# A minibinder on the helical surface of FosX

We began with an 87-residue minibinder that laid two helices against a largely helical, glutamate-rich surface of FosX, the fosfomycin resistance protein of Listeria innocua serovar 6a.

The target: MISGLSHITLIVKDLNKTTTFLEEIFDAEEIYSSGDDTFSLSKEKFFLIAGLWICIMEGESLQERTYNHIAFQIQAEEMDEYIERIKSLGMEIKPERSRVKGEGRSVYFYDYDNHLFELHAGTLEERLKRYHK

The starting design: HRPNILEMIQDYLAFADRGLNSPEAEEIYEQLRVLNKPRREIARALRRNPGAAPEERARLRAEAEQLDRDGEVLHARLMELARERAQ

Co-folded model of the target and the binder:
Amino acid sequence: MISGLSHITLIVKDLNKTTTFLEEIFDAEEIYSSGDDTFSLSKEKFFLIAGLWICIMEGESLQERTYNHIAFQIQAEEMDEYIERIKSLGMEIKPERSRVKGEGRSVYFYDYDNHLFELHAGTLEERLKRYHK
Amino acid sequence: HRPNILEMIQDYLAFADRGLNSPEAEEIYEQLRVLNKPRREIARALRRNPGAAPEERARLRAEAEQLDRDGEVLHARLMELARERAQ
Repeated sequence: MISGLSHITLIVKDLNKTTTFLEEIFDAEEIYSSGDDTFSLSKEKFFLIAGLWICIMEGESLQERTYNHIAFQIQAEEMDEYIERIKSLGMEIKPERSRVKGEGRSVYFYDYDNHLFELHAGTLEERLKRYHK
Repeated sequence: HRPNILEMIQDYLAFADRGLNSPEAEEIYEQLRVLNKPRREIARALRRNPGAAPEERARLRAEAEQLDRDGEVLHARLMELARERAQ
């Protein structure tokens, strides 16, 4: 039986740029770096973000931006701090859309390789209550 | 404007993008990362608890100042390397 999410792999053009992105915004902890070792098809690094294993591998950026994204949950009180972290890296935050009560707040931003990330201050239960009225 | 440690890291990333990277510059980058983590944690701690005991706040500020001085030494060497390779 599936017991949970093991990891997510992202292909990135520049491992060091993405390392700074992950560390500054998500407090990612680097736990492994391949360096020049040939255990994988390309250079890679492993990080932990709130216990989630994120792998980044050196390769080509996504050719285009889409709505495919990874969302991390935060507390509503933390949102402004995270917005400042994102801005401190010069990243553009997508304009926030109008929210109805109960949806929770979200911010969306792309990394250097056209991967979309979301920080969400809400719960699935709150979202389903809104949708199932 | 005197750069903070994050801005020093961003200077490295910009120089590497321009083809000015080297093994020594990459080592400086790694050392700046080591300094930046505790420096960031201090800034957040001071922001989150402005009412902390004055002695604790003074200790944290002194630690941050030392990290900033250590970063400045590394950054000066990085800038020197970048100038040399750009010529």

Every structure and outcome here came from computation, and none from experiment.

On the binder's first helix, Leu6 rested against target Glu24 and Leu89, Leu13 covered target Asn16, Lys17 and Thr20, and Asp17 paired with target Lys17. On the second, Tyr29 hydrogen-bonded to the backbone of target Asn16, and Asn36 to target Glu24. Along that helix ran Arg33, Arg40, Arg44 and Arg48, forming salt bridges with an acidic track of target Glu30, Glu23, Glu24, Asp27 and Glu81.

Each variant was built on the best design so far, which I'll call the baseline. All swaps were in the binder.

## The acidic track and the Asn16 patch

The first swap, Glu26Ala, left predicted binding about unchanged. The glutamate had only grazed target Asn16, and alanine made no lasting contact, so there was probably little to lose there. Binder Arg40 and Arg44 each gave up a salt bridge without evident cost. The starting design remained the baseline.

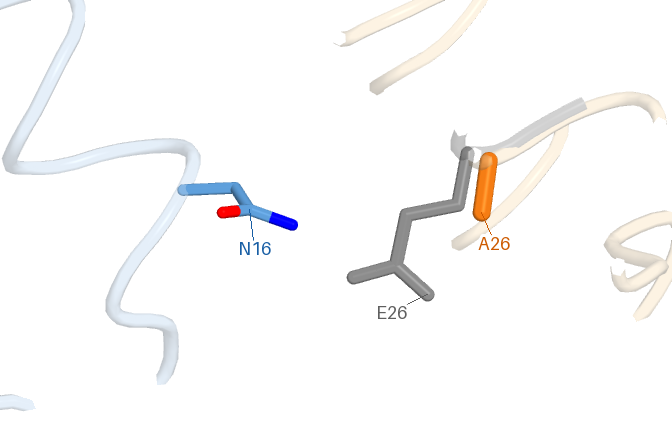
Glu26Ala beside target Asn16, with the old side chain in gray, the new one in orange and the target in blue. Throughout, dashed lines are the polar contacts of just the one model drawn; the text follows the consensus of the predictions, so the two can differ.

My reading of the prediction for Ile9Val with Arg33Asn was that binding weakened greatly, and the pair was dropped. Valine brushed target Thr20 just as isoleucine had. Binder Arg33, however, had lain against target Thr19 and bridged to Glu23 and Glu30, and the short, neutral asparagine kept none of this. I suspect that loss mattered most, though the swaps were not tested separately.

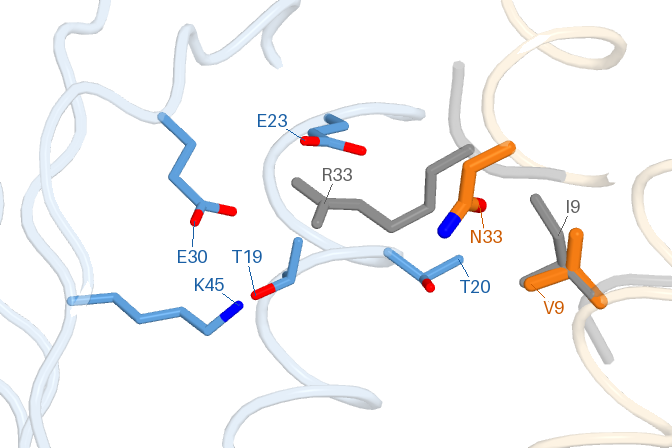
Arg33Asn and Ile9Val with target Thr19, Thr20, Glu23, Glu30 and Lys45.

As far as modelled binding went, Arg33Lys with Arg40Lys was detrimental, and it was not kept. Binder Lys33 held target Glu30 but lost Thr19 and Glu23. Binder Lys40 still paired with target Glu24 and Asp27, but traded packing against Glu23 for a hydrogen bond to its backbone. Since charge was conserved, arginine's reach and broad guanidinium group probably mattered at one or both positions.

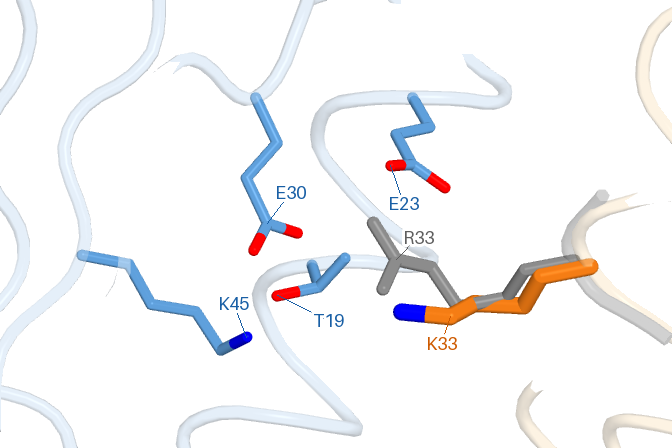
Arg33Lys with target Thr19, Glu23, Glu30 and Lys45.

The next variant carried Leu13Asp and Asn36Lys; its computed affinity roughly matched the baseline, which stayed in place. Binder Asp13 still touched target Lys17 but let go of Asn16 and Thr20. Meanwhile, binder Lys36 replaced a hydrogen bond with salt bridges to target Glu23 and Glu24. A gain on the acidic track may have offset the lost packing.

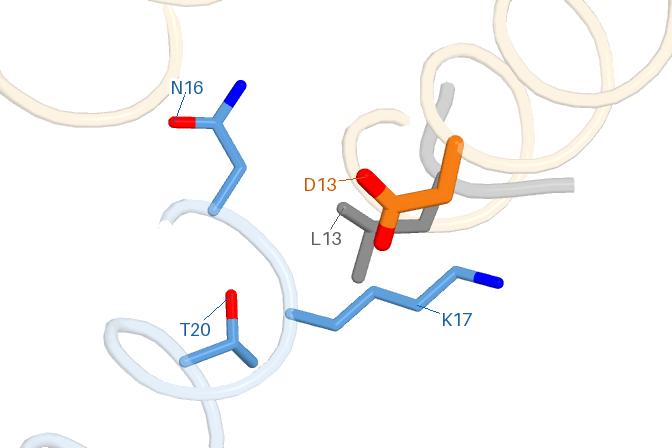
Leu13Asp with target Asn16, Lys17 and Thr20.

The Gln10Tyr and Arg40His variant was expected to bind far less avidly than the baseline, and was set aside. Binder Gln10 had skimmed target Ser88 and Leu89, while Arg40 had engaged target Glu23, Glu24 and Asp27. The variant could not be placed reliably, so I had no new contacts to read. A shorter, mostly neutral histidine might have broken the salt bridges, or the bulky tyrosine might have fitted poorly.

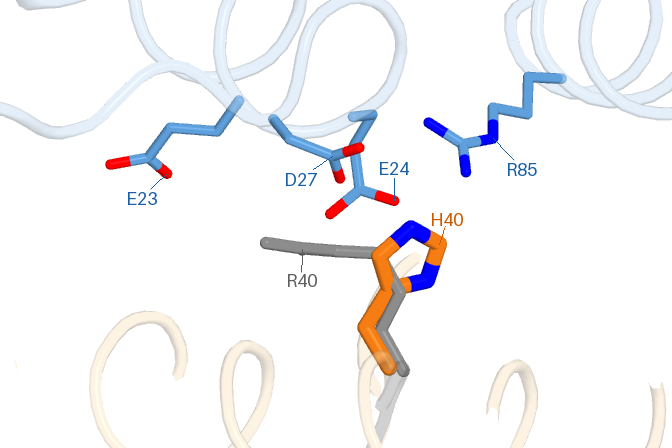
Arg40His with target Glu23, Glu24, Asp27 and Arg85.

## The margins of the interface

Predicted binding after Ala16Ser and Arg18Gln was essentially unchanged, and neither swap was kept. Neither binder position held a stable target contact before or after, which plausibly explained the result. Elsewhere, binder Asp17 lost its salt bridge to target Lys17, while binder Arg44 gained one to target Glu78.

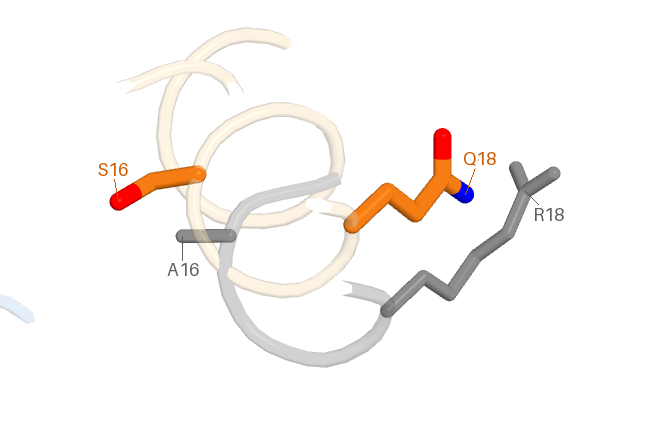
Ala16Ser and Arg18Gln, with no target residue near enough to draw.

My guess from the modelling was that Arg48His left binding about where it was, so the baseline stood. Arginine had paired with target Glu81 but also sat near the positive charge of target Arg85. Histidine simply leaned on that glutamate. Losing an attraction and a repulsion together may have evened out.

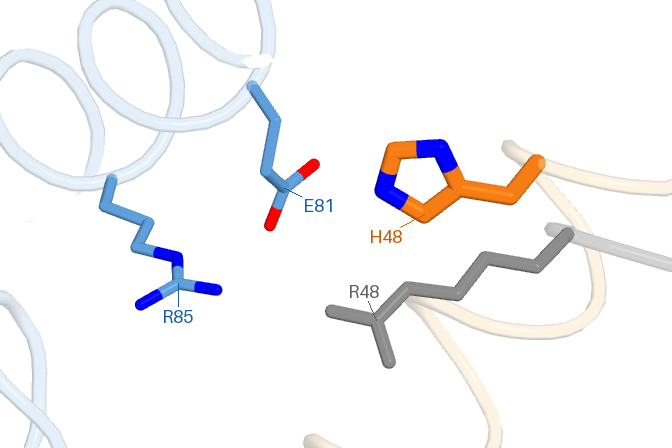
Arg48His with target Glu81 and Arg85.

## Around the binder's first helix

For predicted binding, Ile9His with Leu13Tyr was severely detrimental, and the pair was discarded. Binder Ile9 had lightly touched target Thr20, beside the patch covered by binder Leu13. No trustworthy arrangement of the complex emerged, so contacts could not explain the drop. Either new side chain might have brought a polar group into a place that could not accommodate it.

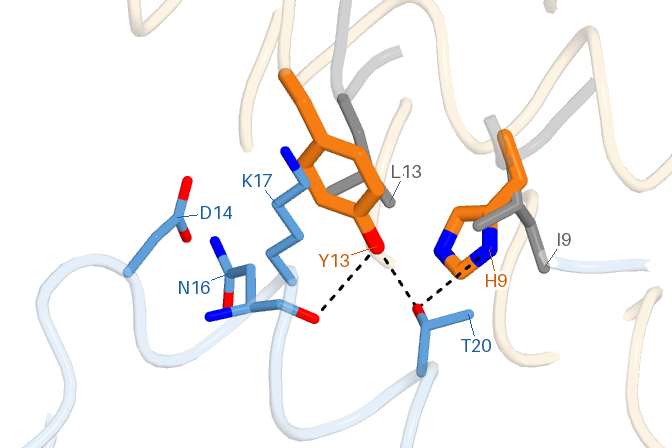
Leu13Tyr and Ile9His with target Asp14, Asn16, Lys17 and Thr20.

The next variant carried Leu13Phe and Glu41Lys; computed affinity increased, and it became the baseline. Binder Phe13 covered target Asn16, Lys17 and Thr20 as leucine had, perhaps more fully with its broad ring, which lacks tyrosine's hydroxyl. Position 41 made no persistent contact either way, although turning a negative charge positive could have suited this acidic surface. I could not divide the credit between them.

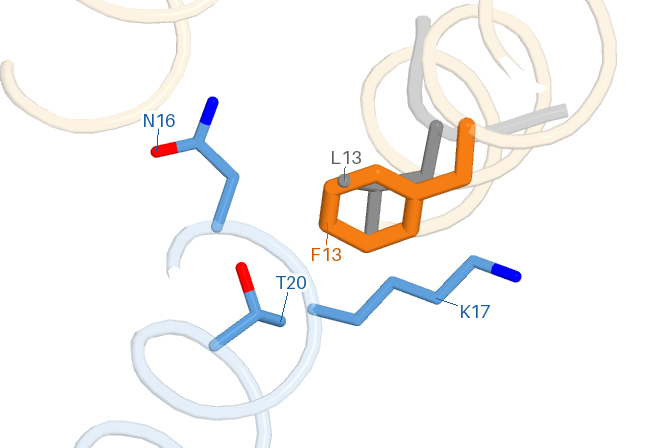
Leu13Phe with target Asn16, Lys17 and Thr20.

The Pro3Leu and Gln10Met variant was predicted to bind slightly more avidly, and both swaps were carried forward. Binder position 3, in a loop, had no lasting contact before or after. Where glutamine had only skimmed target Ser88 and Leu89, methionine settled against that leucine, and binder Tyr29 also gained a hydrogen bond to target Thr20. The nonpolar pairing seemed a reasonable, though unisolated, source of the small gain.

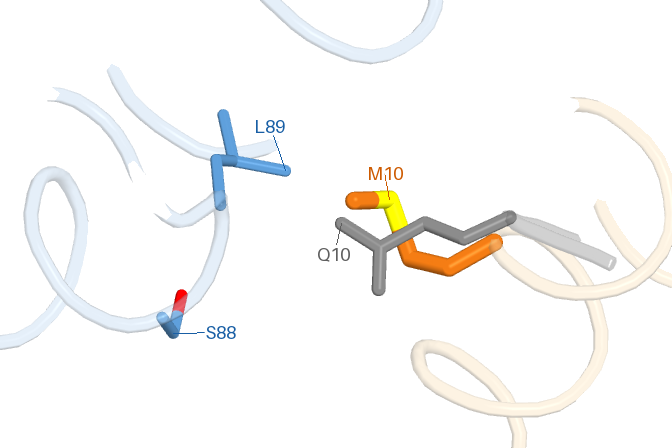
Gln10Met with target Ser88 and Leu89.

Modelled binding after Leu6Pro and Asn36Ala was about the same, so the baseline held. Binder Pro6 kept target Glu24 but lost Ser88 and Leu89, and binder Ala36 gave up the hydrogen bond to target Glu24. Proline usually strains a helix, but may have been tolerated so near the start of the chain. New contacts, from binder Asn4 to target Ser88 and binder Ile9 to target Thr20, may also have compensated.

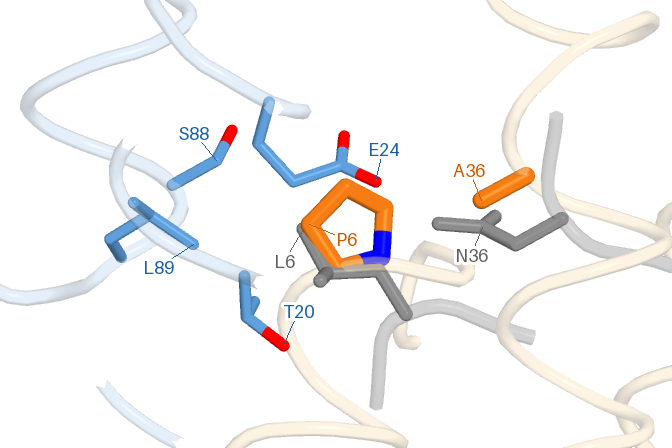
Leu6Pro and Asn36Ala with target Thr20, Glu24, Ser88 and Leu89.

My reading of the prediction for Phe13Asp with Glu26Gln was much weaker binding, and neither swap was kept. Binder Asp13 retained only target Lys17, and binder Gln26 lost a hydrogen bond to target Asn16 that the glutamate made in this baseline. Aspartate at 13 had been tolerated earlier, but there it replaced leucine and came with binder Lys36. Here it displaced a larger ring without that possible compensation, while the second swap further loosened the same patch.

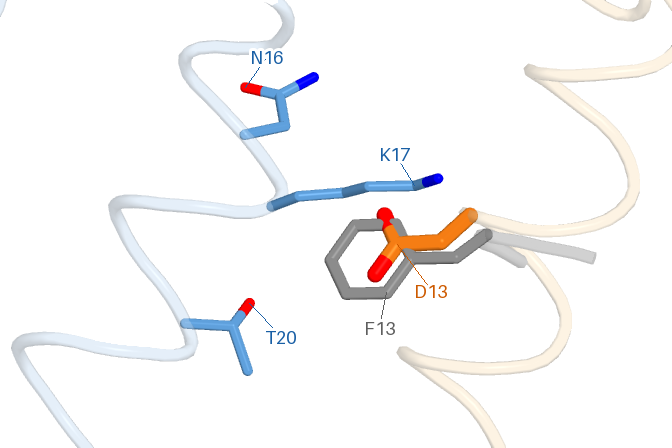
Phe13Asp with target Asn16, Lys17 and Thr20.

## Along the binder's second helix

As far as computed binding went, Pro23Ala was neutral, and the baseline was retained. Neither side chain engaged the target steadily, and no contacts shifted elsewhere, suggesting that this position had little part in the interface.

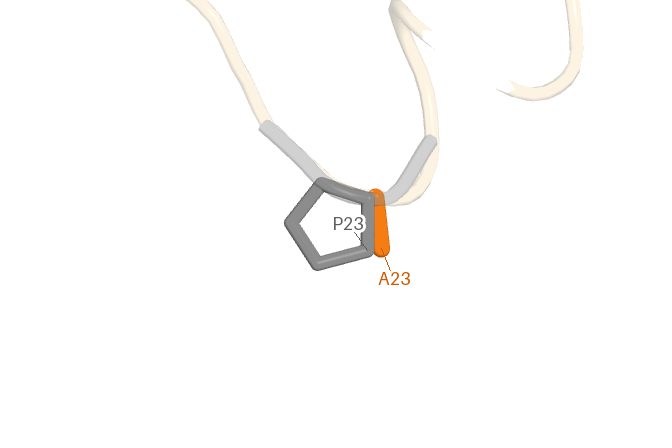
Pro23Ala, with no target residue near enough to draw.

The next variant carried Ala43Leu; predicted affinity increased, and it became the baseline. Neither alanine nor leucine held a target contact, so direct packing did not explain the gain. Nearby, binder Arg40 settled against target Glu24, and binder Arg47 lay against target Glu81 and bridged to Glu84, while binder Arg44 lost its bridge to target Glu81. The larger side chain may have nudged the helix or its arginines into a better position.

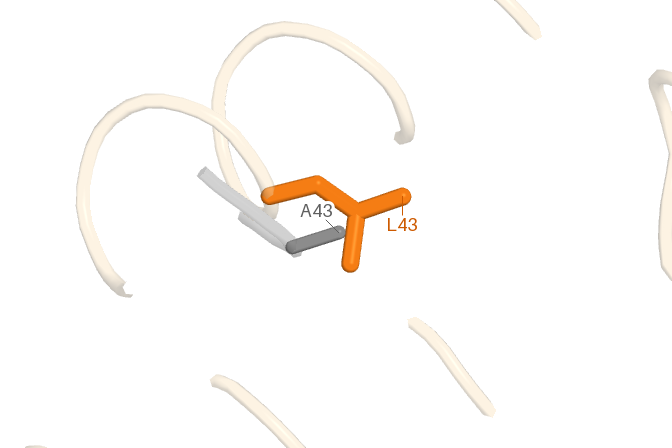
Ala43Leu, with no target residue near enough to draw.

## The interface as a whole

The best design combined Pro3Leu, Gln10Met, Leu13Phe, Glu41Lys and Ala43Leu. It was predicted to bind far better than the start, with a confidently modelled interface.

Its sequence: HRLNILEMIMDYFAFADRGLNSPEAEEIYEQLRVLNKPRRKILRALRRNPGAAPEERARLRAEAEQLDRDGEVLHARLMELARERAQ

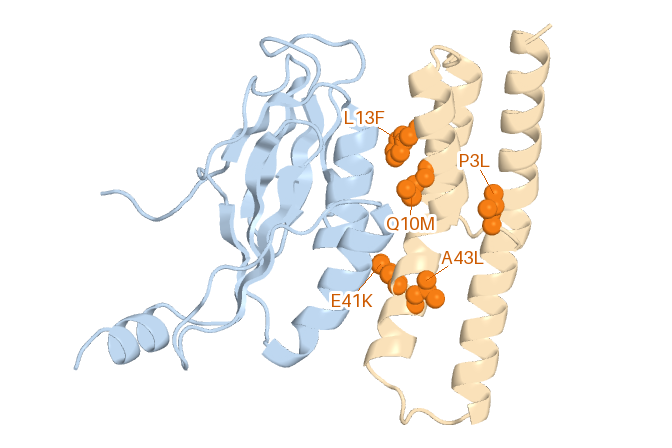
The whole final complex, with the target in pale blue, the binder in pale orange and side chains that differ from the start as orange spheres.

So what did this target want? The predictions favored a row of binder arginines facing its acidic track, especially at 33 and 40, supported by those at 44 and 47. Position 48 was more forgiving. They also favored nonpolar cover from the first helix, with phenylalanine at 13 over target Asn16, Lys17 and Thr20 and, more tentatively, methionine at 10 against target Leu89. Away from direct contact, leucine at 43 helped on its own, and lysine at 41 may have contributed.

The predictions disfavored variants that replaced binder Arg33 or Arg40, even with lysines, that combined histidine at 9 with tyrosine at 13, or that put aspartate at 13 without a compensating swap. Each of those warnings came from paired swaps, so the blame on any single residue remained an inference.